# Fitting a nanobody to a bacterial UPF0102 protein

This site on the bacterial UPF0102 protein SAMN02745221_01812 poses a mixed chemical problem. A helix presents aromatic and aliphatic side chains among charged ones, while a neighbouring strand offers backbone groups for hydrogen bonding. A binder must cover the greasy surfaces without leaving polar groups unpaired.

Target sequence: MKRELGRWGEKIASDYLMQKGYKILARNYYTRYGEIDIICQRDGILVLVEVKTRQNLHYGEPEEAVTTRKISHIRKAAAVYLNQTDVFYKEIRFDVISILLEEKRYEIKHIENAFY

Starting nanobody: EVQLLESGGGLVQPGGSLRLSCAASGFNFSSYNMSWVRQAPGKGPEWVSGIGSGSDEHYYARSVKGRFTISRDNSKNTLYLQMNSLRAEDTAVYYCARFVQSNSSNDYDVVDIYRGQGTLVTVSS

Modelled complex:
Amino acid sequence: MKRELGRWGEKIASDYLMQKGYKILARNYYTRYGEIDIICQRDGILVLVEVKTRQNLHYGEPEEAVTTRKISHIRKAAAVYLNQTDVFYKEIRFDVISILLEEKRYEIKHIENAFY
Amino acid sequence: EVQLLESGGGLVQPGGSLRLSCAASGFNFSSYNMSWVRQAPGKGPEWVSGIGSGSDEHYYARSVKGRFTISRDNSKNTLYLQMNSLRAEDTAVYYCARFVQSNSSNDYDVVDIYRGQGTLVTVSS
Repeated sequence: MKRELGRWGEKIASDYLMQKGYKILARNYYTRYGEIDIICQRDGILVLVEVKTRQNLHYGEPEEAVTTRKISHIRKAAAVYLNQTDVFYKEIRFDVISILLEEKRYEIKHIENAFY
Repeated sequence: EVQLLESGGGLVQPGGSLRLSCAASGFNFSSYNMSWVRQAPGKGPEWVSGIGSGSDEHYYARSVKGRFTISRDNSKNTLYLQMNSLRAEDTAVYYCARFVQSNSSNDYDVVDIYRGQGTLVTVSS
């Protein structure tokens, strides 16, 4: 179950993507296999984005990787989306956006092709 | 120039209410997502609530959901936080925050948070 801090992070990530020229096609796309946080497109590339939002990290803690199980669920959810849309695309890509709230700033890290 | 001026803090008993205000100037207020962040003595900043720029999207930290209400009046360039059922753990300096997007590298962007000097809320019996 996603907390509202995560939903706030998804709003921030969505705005970031639009500023980078992406068209937002869906947010919080739910399927029986799981949720895709953001679906967007730029230059014919359909991009499915997992958003991770954290605050108050201790120094030295590694950023959590997307698990193999989560990857499998995202792929199945992507197939559901593709069956329900007529959007043209040349390529599909899976990205991660990581947002960290620090003392005086947010850091946004956009990792393209974060998983296959 | 961007300015954010928080007000409405004070001393209140547990169970009490306060309404915080944030007067914004120097930018197109209606175009920005806004949030409240608080910092208790000796702790790092804690995100409290967020509100979308042109929507009725409202978000709350678990610790305040059901007790606090974020709102904005774009015609007055003002952000609000209505705080009800206050508890001792709500004691903190509360900051109004605006997010600024900047592109500083190929791998990631840094988003600076503009905030004012804050307004102190003390909840004590």

Residues are numbered sequentially along each chain, not by an antibody scheme. Every structure and binding outcome here is a computed prediction, not a measurement. Each variant is compared with the working design, the best one so far.

## Glycine in place of Val111

Problem: In the binder's CDR3 loop, Val111 rests against target Tyr106 and Ile108 and pairs backbones with the former. Is glycine a favourable replacement?

Solution: Yes, it is predicted to be favourable, and it enters the working design. Gly111 only grazes target Arg105 and Tyr106, while binder Val110 and Tyr114 gain contacts and two salt bridges disappear. Added flexibility may let the loop settle differently.

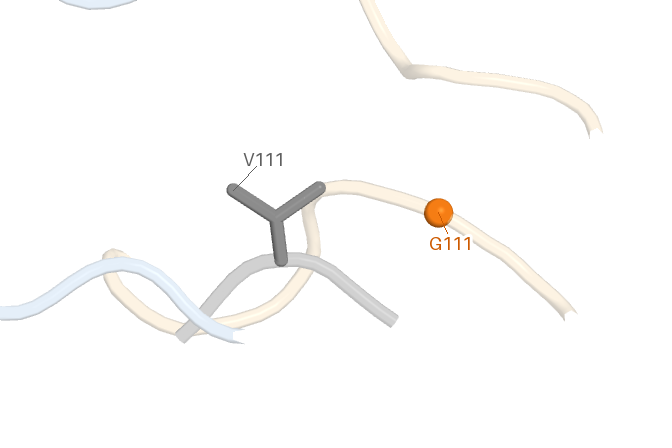
Glycine (orange) in place of Val111 (gray) is shown as an overlay, with no target residue (blue in other close-ups) near enough to draw. Here and below, any dashes link polar atoms that lie close in one sampled model; some don't hold up in repeat predictions, and the text doesn't count them.

## Tryptophan in place of Asn33

Problem: In CDR1, Asn33 touches target Trp8 and Ile12 and hydrogen-bonds to target Asp15. Does a tryptophan variant at least match the working design?

Solution: No, its predicted binding falls far short. No reliable bound arrangement emerges, perhaps because the large ring crowds the helix.

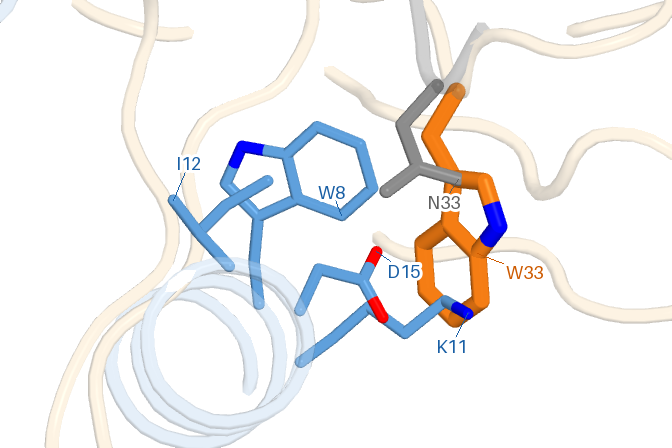
Tryptophan in place of Asn33 is overlaid beside target Trp8, Lys11, Ile12 and Asp15.

## Proline in place of Phe99

Problem: Phe99 of CDR3 lies against target Ile12 and Tyr106. A colleague expects poorer binding with proline. Do you agree?

Solution: No, modelled binding is comparable, and Phe99 stays. Proline touches target Trp8, Ile12 and Tyr106, suggesting that a smaller nonpolar ring can serve this patch.

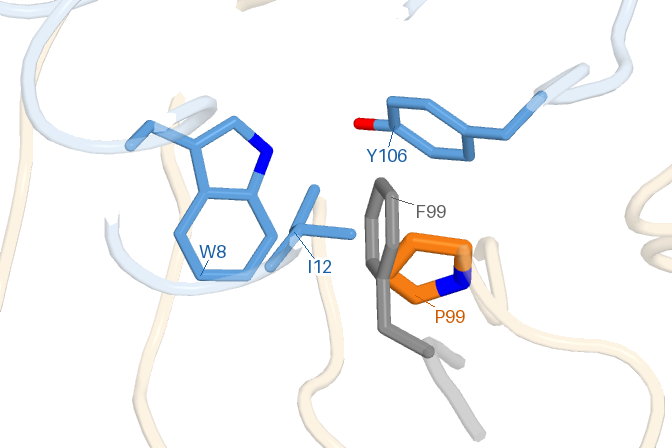
Proline in place of Phe99 appears with target Trp8, Ile12 and Tyr106.

## Threonine in place of Ile113

Problem: Ile113 of CDR3 contacts target Leu101, Lys104 and Arg105, pairing backbones with that lysine. With threonine, does the nanobody bind more or less avidly?

Solution: Less avidly, the prediction suggests. The backbone bond survives, but packing shrinks to target Arg105 alone. The shorter, polar side chain probably covers too little nonpolar surface.

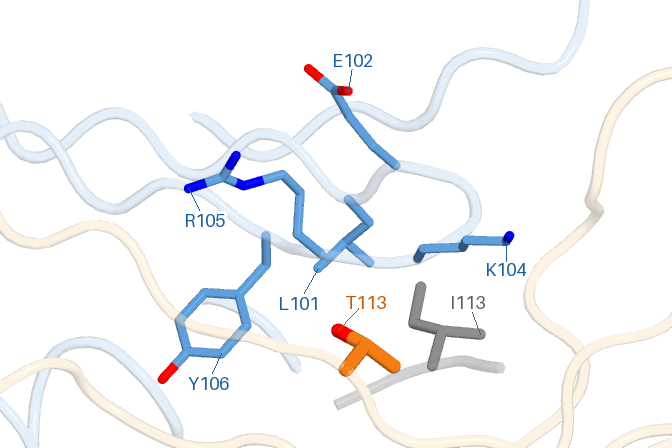
Threonine in place of Ile113 appears with target Leu101, Lys104, Arg105 and Tyr106.

## Aspartate in place of Ser35

Problem: Ser35 of CDR1 touches target Trp8. Would aspartate help or hurt?

Solution: It is predicted to hurt. Aspartate forms a salt bridge with target Lys11, but the binder shifts, and its positions 33 and 35 both leave target Trp8. The new charge pair apparently cannot repay the lost packing.

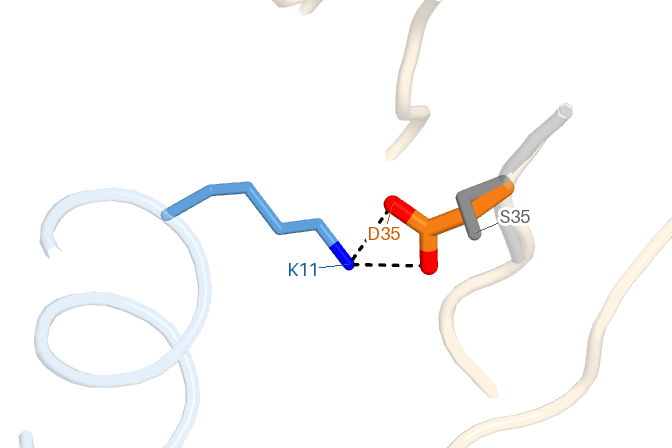
Aspartate in place of Ser35 is overlaid beside target Lys11.

## Tyrosine in place of Ser35

Problem: With tyrosine replacing the same serine beside target Trp8, is binding tightened or loosened?

Solution: Greatly loosened, by the look of the model. It yields no dependable pose, so contacts cannot supply a reason, though there may be too little room for a ring.

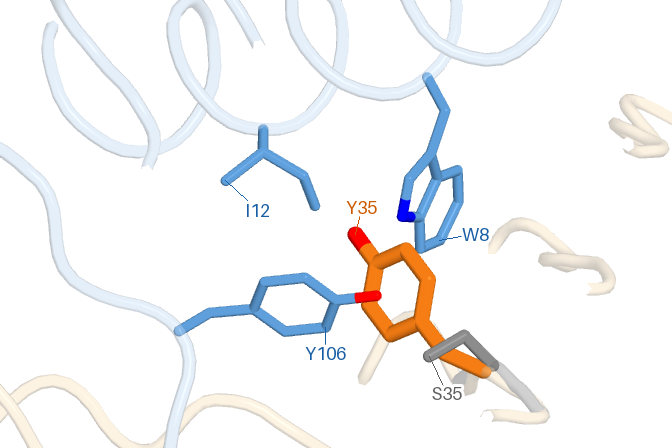
Tyrosine in place of Ser35 is overlaid beside target Trp8, Ile12 and Tyr106.

## Tryptophan in place of Gly111

Problem: Binder Gly111 only brushes target Arg105 and Tyr106. Is tryptophan a favourable mutation here?

Solution: No, the computed effect is unfavourable. Tryptophan reaches target Tyr16, Tyr106 and Ile108 and bonds to the strand's backbone, but binder Asn33, Ser35 and Pro45 each lose a contact. Its bulk may unsettle the wider fit.

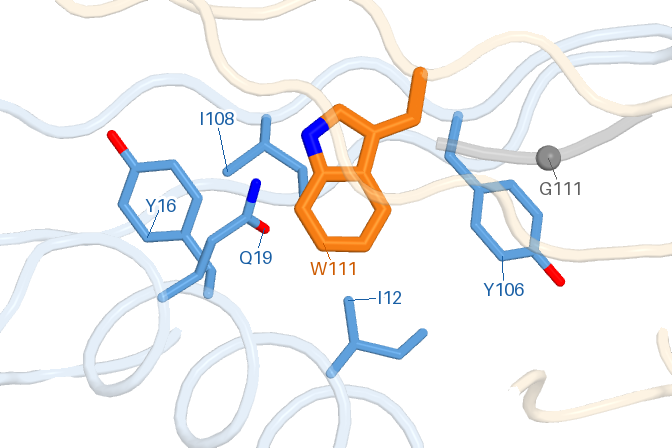
Tryptophan in place of Gly111 is overlaid beside target Tyr16, Tyr106 and Ile108.

## Threonine in place of Tyr108

Problem: Tyr108 of CDR3 hardly meets target Glu107 and Ile108. Is a threonine variant at least as good as the working design?

Solution: Yes, it surpasses it in predicted binding, and the mutation is carried forward. Threonine itself only skims target Ile108 and Lys109, but binder Gln101 gains contacts with target Tyr16 and Gln19, and binder Glu57 forms a salt bridge with target Arg27. The benefit is probably indirect.

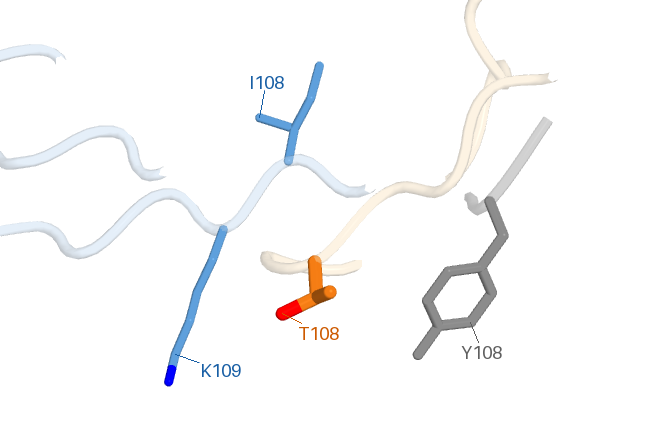
Threonine in place of Tyr108 is overlaid beside target Ile108 and Lys109.

## Serine in place of Asn33

Problem: Binder Asn33 now touches target Trp8 and hydrogen-bonds to target Asp15. Is it true that a serine variant binds more poorly?

Solution: Yes, according to the prediction. Serine keeps both interactions, so the local contacts do not explain the decline.

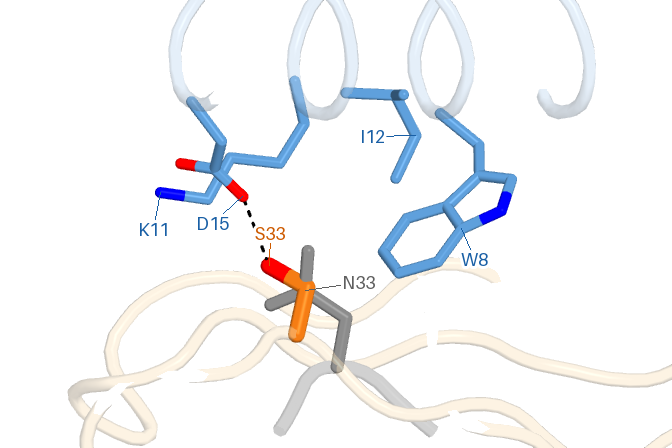
Serine in place of Asn33 appears with target Trp8, Lys11, Ile12 and Asp15.

## Aspartate in place of Tyr59

Problem: Tyr59 of CDR2 lies against target Arg7, Trp8 and Lys11 and hydrogen-bonds to target Arg27. Is binding more or less avid with aspartate?

Solution: Far less avid, the model suggests, with no trustworthy placement of the binder. Despite the positive neighbours, a short acid probably cannot replace the ring's broad packing.

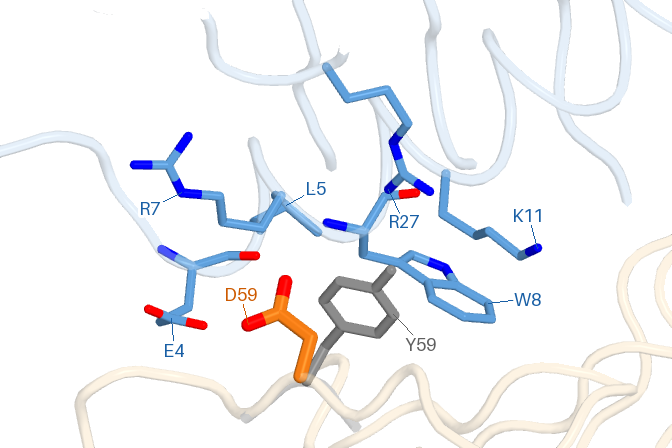
Aspartate in place of Tyr59 is overlaid beside target Arg7, Trp8, Lys11 and Arg27.

## Phenylalanine in place of Asn33

Problem: Would it help or hurt to put phenylalanine where binder Asn33 meets target Trp8 and Asp15?

Solution: It is expected to hurt badly. The ring touches target Trp8, Lys11, Ile12 and Asp15 but loses the hydrogen bond. Covering that carboxylate without offering a partner is probably costly.

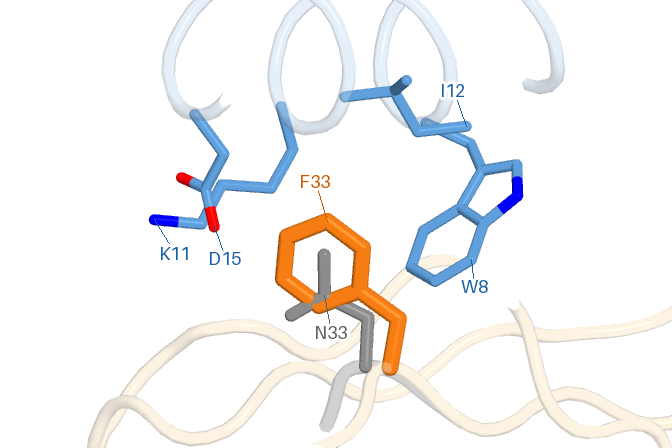
Phenylalanine in place of Asn33 appears with target Trp8, Lys11, Ile12 and Asp15.

## Tyrosine in place of Gln101

Problem: Gln101 of CDR3 touches and hydrogen-bonds to target Tyr16 and Gln19, while its backbone bonds to target Tyr106. Does tyrosine tighten or loosen binding?

Solution: Seemingly neither in the model, so Gln101 stays. Tyrosine keeps the packing and the bond to target Tyr106, reaches target Ile108, and trades the other hydrogen bonds for one to target Lys20. Gains and losses may cancel.

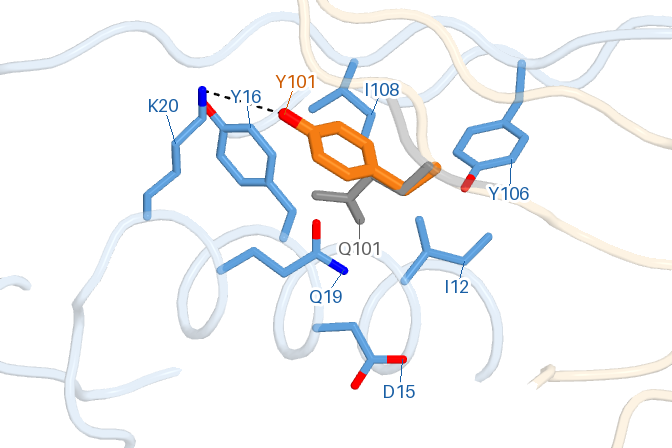
Tyrosine in place of Gln101 appears with target Tyr16, Gln19, Lys20, Tyr106 and Ile108.

## Tryptophan in place of Thr108

Problem: Binder Thr108 makes only glancing contact with target Ile108 and Lys109. Is tryptophan a favourable change?

Solution: No, it is predicted to be unfavourable, although it settles against target Lys109. The contacts give no clear cause, but both aromatics seen here rank below threonine.

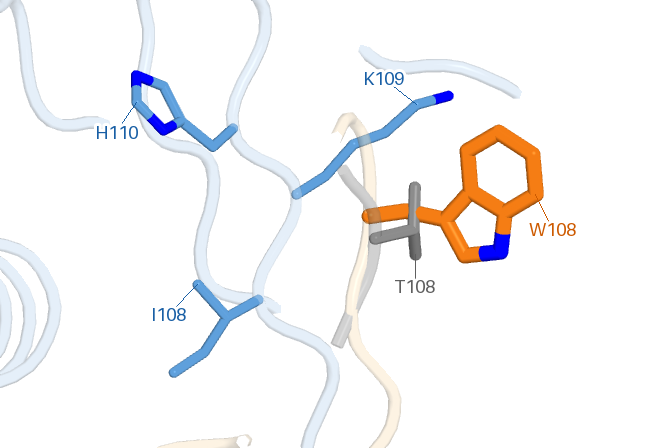
Tryptophan in place of Thr108 appears with target Ile108, Lys109 and His110.

## Isoleucine in place of Gly111

Problem: In the working design, Gly111 now pairs backbones with target Tyr106. Does an isoleucine variant bind at least as well?

Solution: No, its computed binding falls short. Isoleucine keeps that bond and touches target Ile108, but binder Gln101 and Arg115 lose contacts. As with valine and tryptophan, a side chain here may restrict how the loop settles.

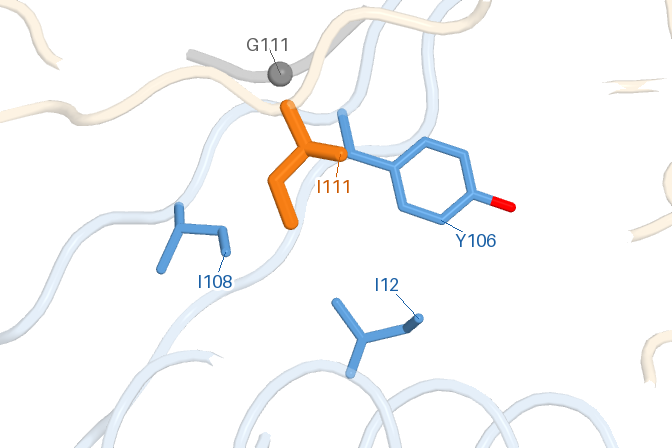
Isoleucine in place of Gly111 appears with target Ile12, Tyr106 and Ile108.

## Glycine in place of Val100

Problem: Val100 of CDR3 hydrogen-bonds through its backbone to target Tyr106. A colleague thinks glycine would weaken binding. Would it?

Solution: No, predicted binding is far stronger, and the mutation is kept. The bond persists, and although binder Gln101 loses some contacts, binder Ser102 now rests on target Tyr106 and bonds through its backbone to that residue and target Gln19. Glycine probably lets the loop bend into this position.

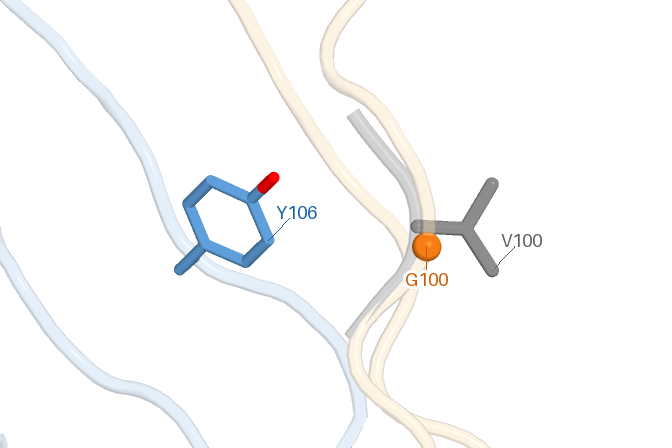
Glycine in place of Val100 appears with target Tyr106.

## What this target wants from a binder

The best design carries glycine in place of Val100 and Val111, and threonine in place of Tyr108. Its interface is confidently modelled, and its predicted binding is far better than that of the starting nanobody.

Final sequence: EVQLLESGGGLVQPGGSLRLSCAASGFNFSSYNMSWVRQAPGKGPEWVSGIGSGSDEHYYARSVKGRFTISRDNSKNTLYLQMNSLRAEDTAVYYCARFGQSNSSNDTDVGDIYRGQGTLVTVSS

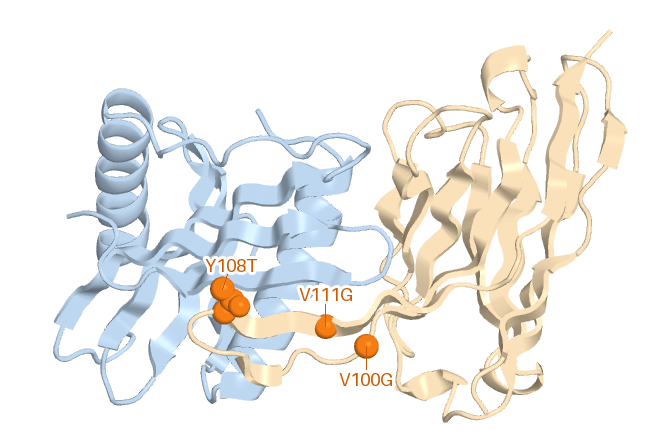
The final complex shows the target in pale blue, the binder in pale orange and the mutated positions as orange spheres.

Along the target helix, the predictions favour surrounding Trp8 with binder Trp47, Tyr59 and a nonpolar residue at 99, either phenylalanine or proline. They prefer asparagine at binder position 33, facing target Asp15, and a small, neutral serine at 35. Binder Glu57 and Lys65 supply salt bridges, though neither they nor Trp47 are varied here.

Along the target strand and adjoining loop, binder Asp109, Gly111 and Ile113 provide backbone pairing. The predictions favour glycine at binder positions 100 and 111, threonine over aromatics at 108, and hydrophobic isoleucine at 113, while 101 accepts glutamine or tyrosine. They disfavour rings at 33 or 35, serine at 33, aspartate at 35 or 59, threonine at 113, and bulk at 111, even when it adds local contacts.